Reading a nanobody interface on a citrate/malate response regulator

One tyrosine stands out on this target. It sits in a loop rich in glycine, an aromatic ring with a polar hydroxyl at its tip, and the surface around it is crowded with arginines. The protein is the response regulator of citrate/malate metabolism from Actinomycetes, and the sequence used here may be only one of its domains. Response regulators help bacteria turn a sensed signal into a change in behavior, often in gene expression.

Target sequence: MQTAELVRDALHSADDDLSATECAASTGLSRVSARRYLEHFAESGTAEVRLKYGTAGRPERRYHWIGT

The tyrosine is Tyr53. Its loop runs on through Gly54, Thr55, Ala56, Gly57, Arg58 and Pro59. Beside it, strands carry Glu48, Val49, Arg50, Leu51, Glu60 and Arg61, and helices supply Ala20, Thr21, Arg31, Val32 and Arg35. The site therefore offers one aromatic ring, a few greasy patches and a great deal of positive charge.

The binder is a nanobody, numbered straight along its chain rather than by an antibody scheme. Three loops, CDR1, CDR2 and CDR3, do most of the reaching in such a molecule.

Starting binder: QVQLVESGGGLVQAGDSLRLSCAASGRTSGILSVAWFRQAPGKEREFVAAIQWSGGRTYYADSVRGRFTISKDNAKNTVNLRMNSLKSEDTAIYYCAAILPDDDDDDNENGLEMYWGQGTQVTVSS

A model of the two together, with the target as the first chain:
Amino acid sequence: MQTAELVRDALHSADDDLSATECAASTGLSRVSARRYLEHFAESGTAEVRLKYGTAGRPERRYHWIGT
Amino acid sequence: QVQLVESGGGLVQAGDSLRLSCAASGRTSGILSVAWFRQAPGKEREFVAAIQWSGGRTYYADSVRGRFTISKDNAKNTVNLRMNSLKSEDTAIYYCAAILPDDDDDDNENGLEMYWGQGTQVTVSS
């Protein structure tokens, strides 16, 4: 199974979106590897980068599945 | 490499409205979103509102939802915060921030870089 398919499946299965850390936990990849694949999907338009704002500080970068 | 200039702060009475502006210059094509934060004396800085640069999706803190409106003027690279029904608890320094990807740092868990304006004071008297 290709690593890209693991990441795509994790992203597609997410309730709404997921972070690189969550993707890494789901797939068994390193966070760095998971982020690289997620960014690939975002660059190709099959995923969307979203920002999650808390009560303070830096927002969290999250990825949402769009599809083809 | 993004410069932000806030304007529009001032002293107003409770119930008044005020509009803040944040003008962005420099490498604005890389901006993911622009957000407003505020910090009252003796408190932590808190998120107020944000607008995603592409598509215009907006986000609001619960404390301001329904009273504040964030918008973007694409022609001027300017983000506005319209603040209605101001209350004394809205008194703070308001900061705008540009949020960009930080792709060069493999150890950066968020992958984000922020550029901050200098802030503008909003004071709401009872």

Nothing here was measured in a lab: the structures are computed, and each effect was called from how a structure prediction model rated the interface. Whether any of these designs really binds is unknown. The starting binder is the first template, and the model cannot place it on the target with confidence. Each variant is compared with the template of its moment, which changes only when a variant replaces it.

1. Take Gly111, near the end of CDR3, and give it an acidic side chain. Tell me whether G111D leaves the nanobody binding the target better or worse than the template. Neither; predicted binding looks about equal, and the template stays. Asp brings a negative charge that could in principle suit the target's arginines, but neither version is placed reliably, so there are no contacts to compare.

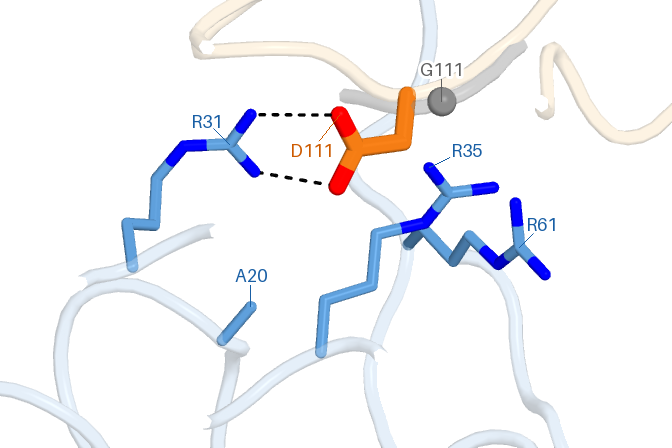
Close-up of G111D, with the old side chain in gray, the new one in orange and the target's Ala20, Arg31, Arg35 and Arg61 in blue. In every panel, a dashed line is a polar contact in that particular model; some don't hold up in repeat predictions, and the text doesn't count them.

2. Pro101 lies early in CDR3. In terms of binding, is the P101Y variant an improvement or a regression over the template? A regression, the model predicts, so Pro101 is kept. Tyr is larger and aromatic where Pro is compact and rigid, but with no dependable pose before or after, the contacts cannot say why the mutation hurts.

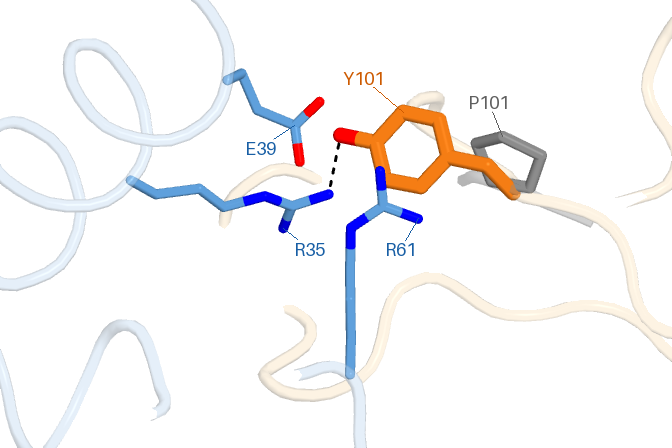
Close-up of P101Y beside the target's Arg35, Glu39 and Arg61.

3. Ile99 is two positions earlier in the same loop. Would I99R disrupt binding to the target? Yes, binding is predicted to be weaker, and the template is unchanged. The mutation swaps a greasy side chain for a positively charged one. On a surface this rich in arginine, added positive charge may be unwelcome, though that is only an inference, since neither pose is trustworthy.

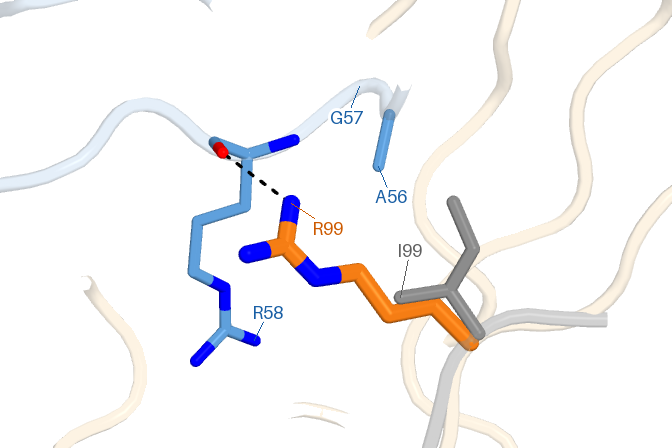
Close-up of I99R, the old binder laid onto the new pose, with the target's Ala56, Gly57 and Arg58.

4. Asp105, in the middle of CDR3, belongs to a run of acidic residues. Is the D105N variant worth pursuing for binding? Not on this prediction; it is about level with the template, which carries on. Asn is nearly the same size as Asp but has no charge. With no settled interface, the model gives no view of what that charge might be doing.

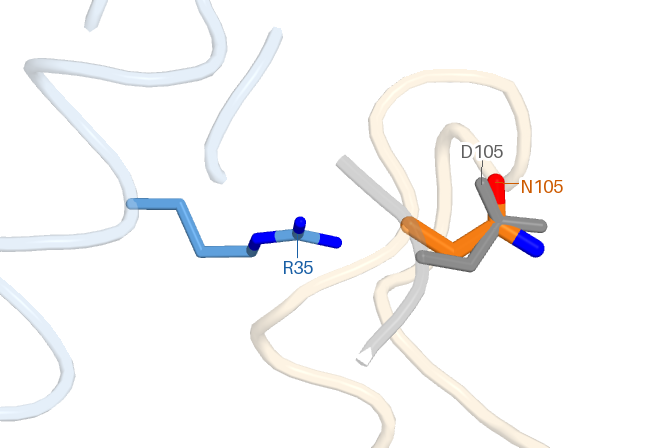
Close-up of D105N near the target's Arg35.

5. Now move to CDR2, where Tyr59 sits. Tell me whether Y59K leaves the nanobody better or worse at binding than the template. Neither; the two are predicted to be about equal, and Tyr59 stays. The mutation trades an aromatic ring for a flexible, positively charged chain, a big chemical change. Without a confident pose on either side, the lack of effect has no explanation in the contacts.

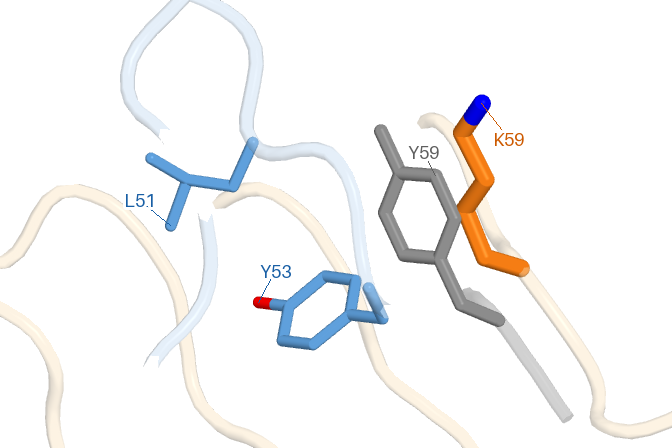
Close-up of Y59K with the target's Leu51 and Tyr53.

6. Ser33 is in CDR1. In terms of binding, is the S33D variant an improvement or a regression over the template? An improvement, and a large one by prediction, so S33D becomes the new template. Ser33 had no reliable contacts to describe. Asp33 is now modelled against the target's Leu51 and Tyr53, with a hydrogen bond to Tyr53. Asp is longer than Ser and carries a charge, which probably helps it engage the tyrosine's polar hydroxyl.

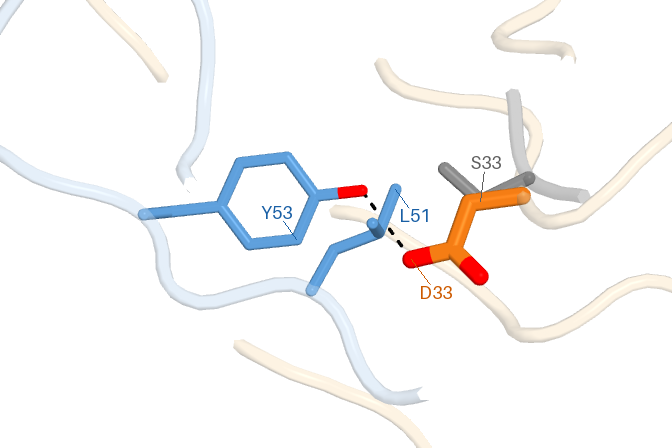
Close-up of S33D with the target's Leu51 and Tyr53.

7. Suppose that same position is cut back to a methyl group. Would D33A disrupt binding to the target? Yes, the predicted loss is large, and the template keeps Asp33. The hydrogen bond to Tyr53 and the packing against Leu51 and Tyr53 are gone, along with any confident pose. Ala is small and nonpolar, so it likely cannot replace what Asp offers.

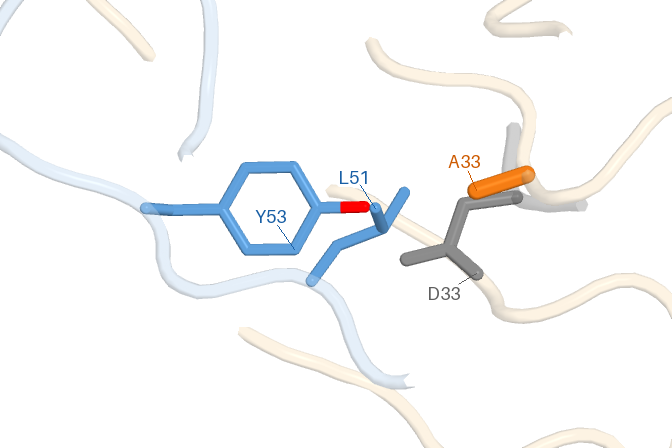
Close-up of D33A with the target's Leu51 and Tyr53.

8. Perhaps bulk alone would do at this position. Is the D33I variant worth pursuing for binding? No, it is predicted to bind far worse, and Asp33 remains in the template. Ile has plenty of greasy surface for Leu51, but its side chain cannot form a hydrogen bond with Tyr53. The confident pose disappears again, which suggests that filling space is not enough here.

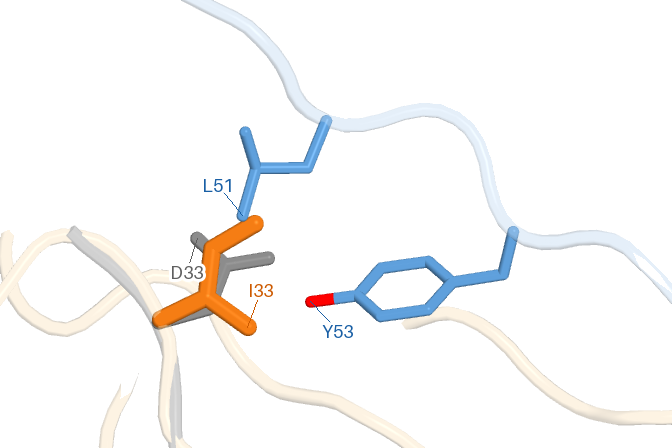
Close-up of D33I, the variant laid onto the earlier design's pose, with the target's Leu51 and Tyr53.

9. Met114 sits at the far end of CDR3, lying against the target's Arg58 and Pro59. Tell me whether M114L makes binding better or worse than the template. Neither; predicted binding is about the same, and Met114 stays. Leu114 keeps only a slight contact with Arg58 and loses Pro59. Leu is greasy like Met but shorter, which may explain the thinner contact, and the model seems to tolerate it.

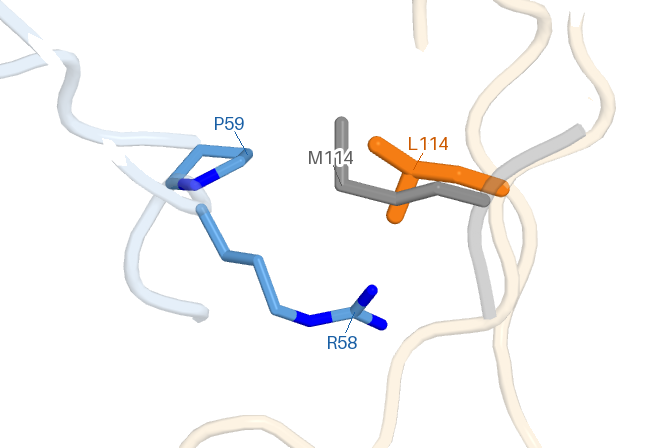
Close-up of M114L with the target's Arg58 and Pro59.

10. Return to Gly111, this time with Asp33 already in place. In terms of binding, is the G111D variant an improvement or a regression over the template? An improvement, according to the prediction, and G111D is carried forward. Gly111 offered only its backbone, hydrogen-bonded to Arg61. Asp111 keeps that bond, forms a salt bridge with Arg31 and lies against Arg61. Negative charge facing arginines is a natural match. The same mutation made no clear difference in the starting binder, so its value appears to depend on the surrounding design.

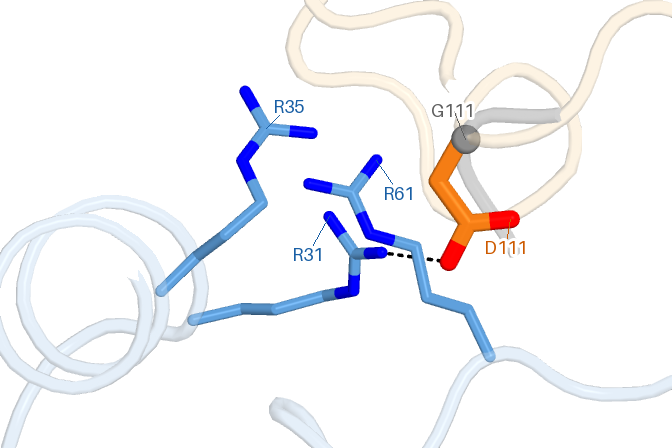
Close-up of G111D in the later template, with the target's Arg31, Arg35 and Arg61.

11. Next door is Asn110, which has no steady contact with the target in this template. Would N110L disrupt binding? Yes, binding is predicted to be weaker, so Asn110 is retained. Oddly, Leu110 gains packing on Arg58, and the binder's Asp33 picks up packing on Tyr53. The visible contacts therefore do not explain the loss, a reminder that more contact is not always a better interface.

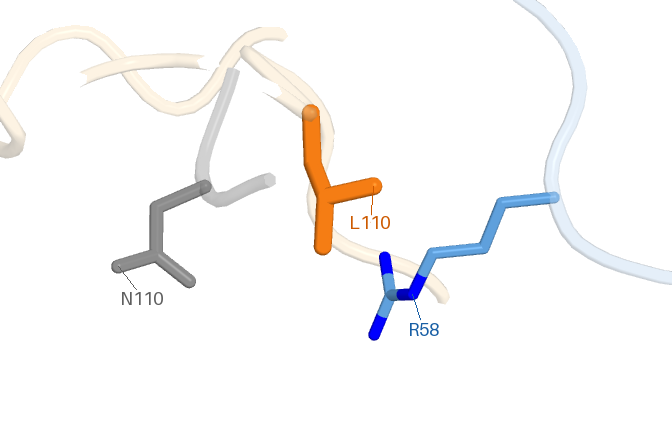
Close-up of N110L, the old binder laid onto the new pose, with the target's Arg58.

12. Ala35, in CDR1, makes only a light contact with Tyr53. Is the A35I variant worth pursuing for binding? No, it is predicted to bind far worse, and the template keeps Ala35. With Ile there, no confident pose survives. Ile is considerably bulkier than Ala, so the likeliest reading is that there is little room for a larger side chain at this point.

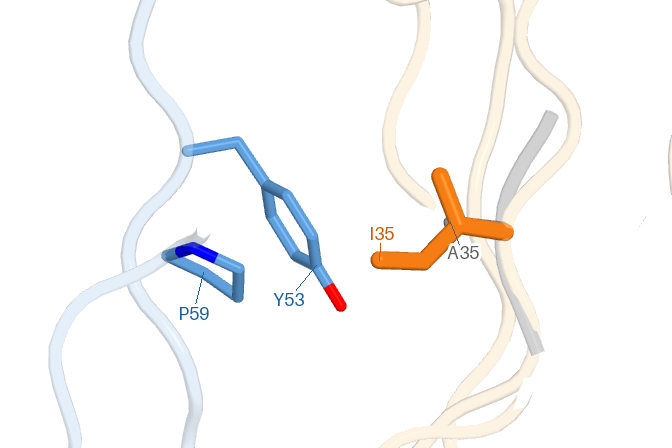
Close-up of A35I with the target's Tyr53 and Pro59.

13. Leu112 follows Asp111 in CDR3. Tell me whether L112I, a change of shape more than of chemistry, leaves binding better or worse than the template. Better, the model predicts, and L112I joins the template. Both residues pack on Pro59 and Arg61 and make a backbone hydrogen bond to Arg58. Ile112 gives up Leu51 but packs on Arg58. Elsewhere in the binder, Pro101 now packs on Arg61, Asp105 on Val32, and the Asn110 side chain hydrogen-bonds to the backbone of Arg58. The gain may come from these neighbors as much as from Ile itself.

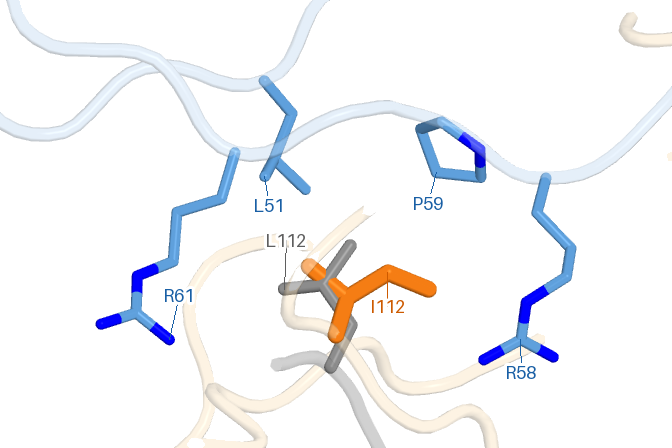
Close-up of L112I with the target's Leu51, Arg58, Pro59 and Arg61.

14. Glu109, also in CDR3, only grazes the target's Thr21, Arg31 and Glu60. In terms of binding, is the E109D variant an improvement or a regression over the template? Neither; it is predicted to perform on par, and Glu109 stays. Asp keeps the negative charge but is shorter, and it makes no steady contact. Little was resting on this side chain, so little seems to be lost.

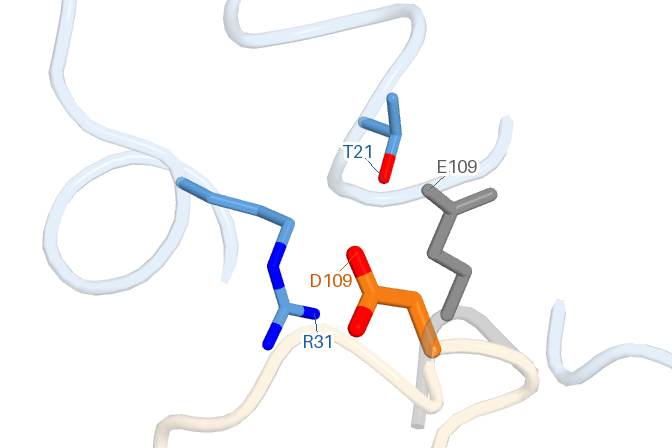
Close-up of E109D with the target's Thr21 and Arg31.

15. Met114 comes up again, now with a polar replacement. Would M114Q disrupt binding to the target? No, predicted binding looks undisturbed, though the template keeps Met. Gln114 touches Arg58 and Pro59 only lightly. The binder also loses packing of Glu44 on Ala56 and of Asp105 on Val32. Why these losses cost nothing is not clear from the contacts.

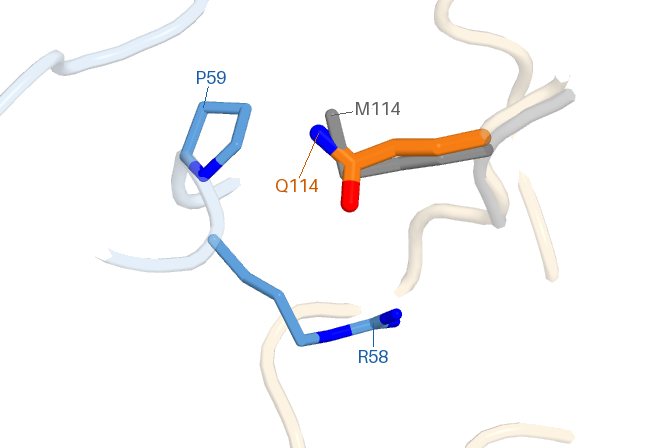
Close-up of M114Q with the target's Arg58 and Pro59.

16. Does Asp33 still matter now that CDR3 has changed? Is the D33A variant worth pursuing for binding? No, it is predicted to bind far worse, and Asp33 stays. This time a pose remains, but Ala33 only brushes Leu51 and Tyr53, and the hydrogen bond to Tyr53 is missing. Packing also goes between Glu44 and Ala56, Arg57 and Arg50, and Ile99 and Tyr53, while Phe37 gains Pro59. Losing Asp's polar, charged group is again the likely cause.

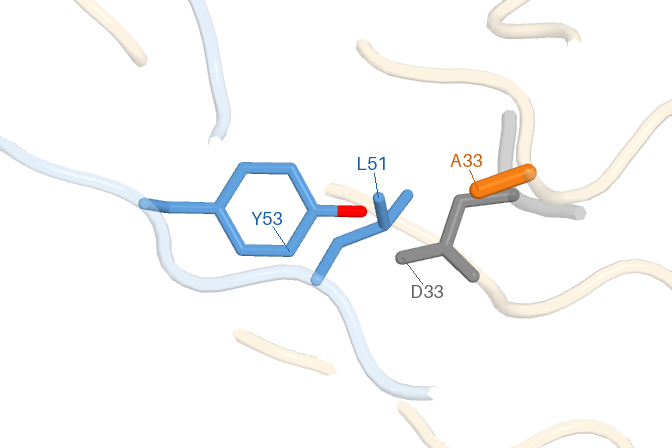
Close-up of D33A in the later template, with the target's Leu51 and Tyr53.

17. Arg57, in CDR2, packs on the target's Arg50 even though both are positively charged. Tell me whether N57, the result of R57N, leaves the nanobody binding better or worse than the template. Worse, by prediction, so Arg57 remains. Asn57 removes the like-charge pairing but has no steady contact, and the binder's Tyr59 loses its packing on Tyr53. Asn is shorter than Arg, so lost reach may outweigh any relief from repulsion.

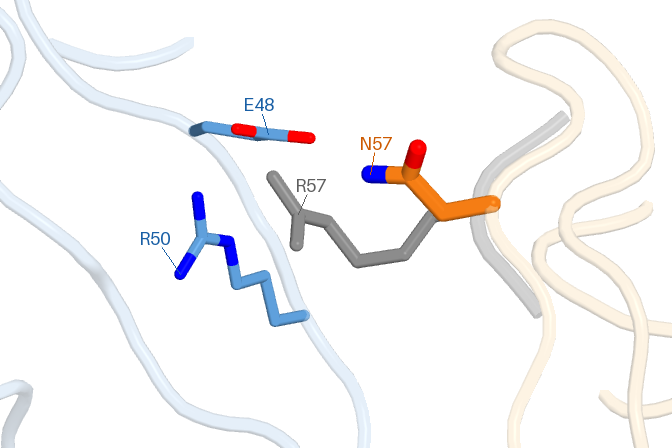
Close-up of R57N with the target's Glu48 and Arg50.

The overall best is therefore the template that came out of L112I. It differs from the starting binder by S33D/G111D/L112I, is predicted to bind far better, and has a confident modelled interface.

Final binder: QVQLVESGGGLVQAGDSLRLSCAASGRTSGILDVAWFRQAPGKEREFVAAIQWSGGRTYYADSVRGRFTISKDNAKNTVNLRMNSLKSEDTAIYYCAAILPDDDDDDNENDIEMYWGQGTQVTVSS

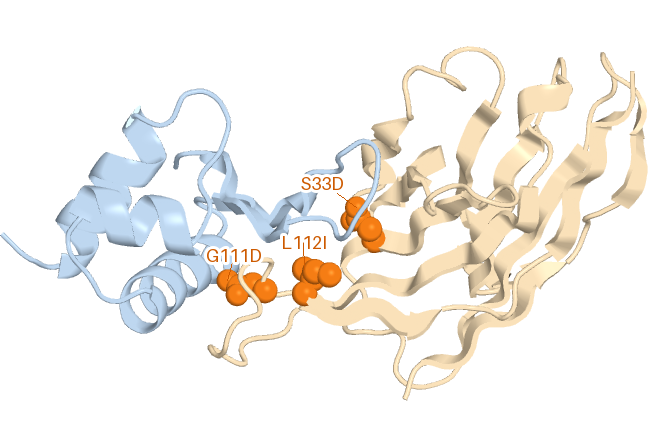
The whole final complex, with the target in pale blue, the binder in pale orange and the side chains that differ from the start as orange spheres.

What does this target want from a binder? Around Tyr53, the predictions favor Asp at position 33: Ser, Ala and Ile all fare much worse there. Next to it, position 35 should stay small, as Ala is. In the final model, Ala50, Tyr59 and the framework's Phe47 also pack on Tyr53, and Ile99 covers Leu51, Tyr53 and Pro59.

Toward the arginines, the predictions favor acidic side chains from CDR3. Asp111 forms salt bridges with Arg31 and Arg35, and so does Asp105, while Asp103 pairs with Arg35 and Arg61. Only position 111 was shown to gain from its charge in a confidently placed binder, and only once Asp33 was present. Asp105 was varied only before there was a dependable pose, and Asp103 never was, so their importance is a reasonable guess.

Along Arg58, Pro59 and Arg61, Ile is favored over Leu at 112, and Asn over Leu at 110, where its side chain hydrogen-bonds to the target's backbone. Arg is favored over Asn at 57. Positions 109 and 114 look forgiving of the changes tried. What to avoid is bulk at 35, a nonpolar side chain at 33, and, more tentatively, Arg at 99 or Tyr at 101, both judged before the binder had a confident pose.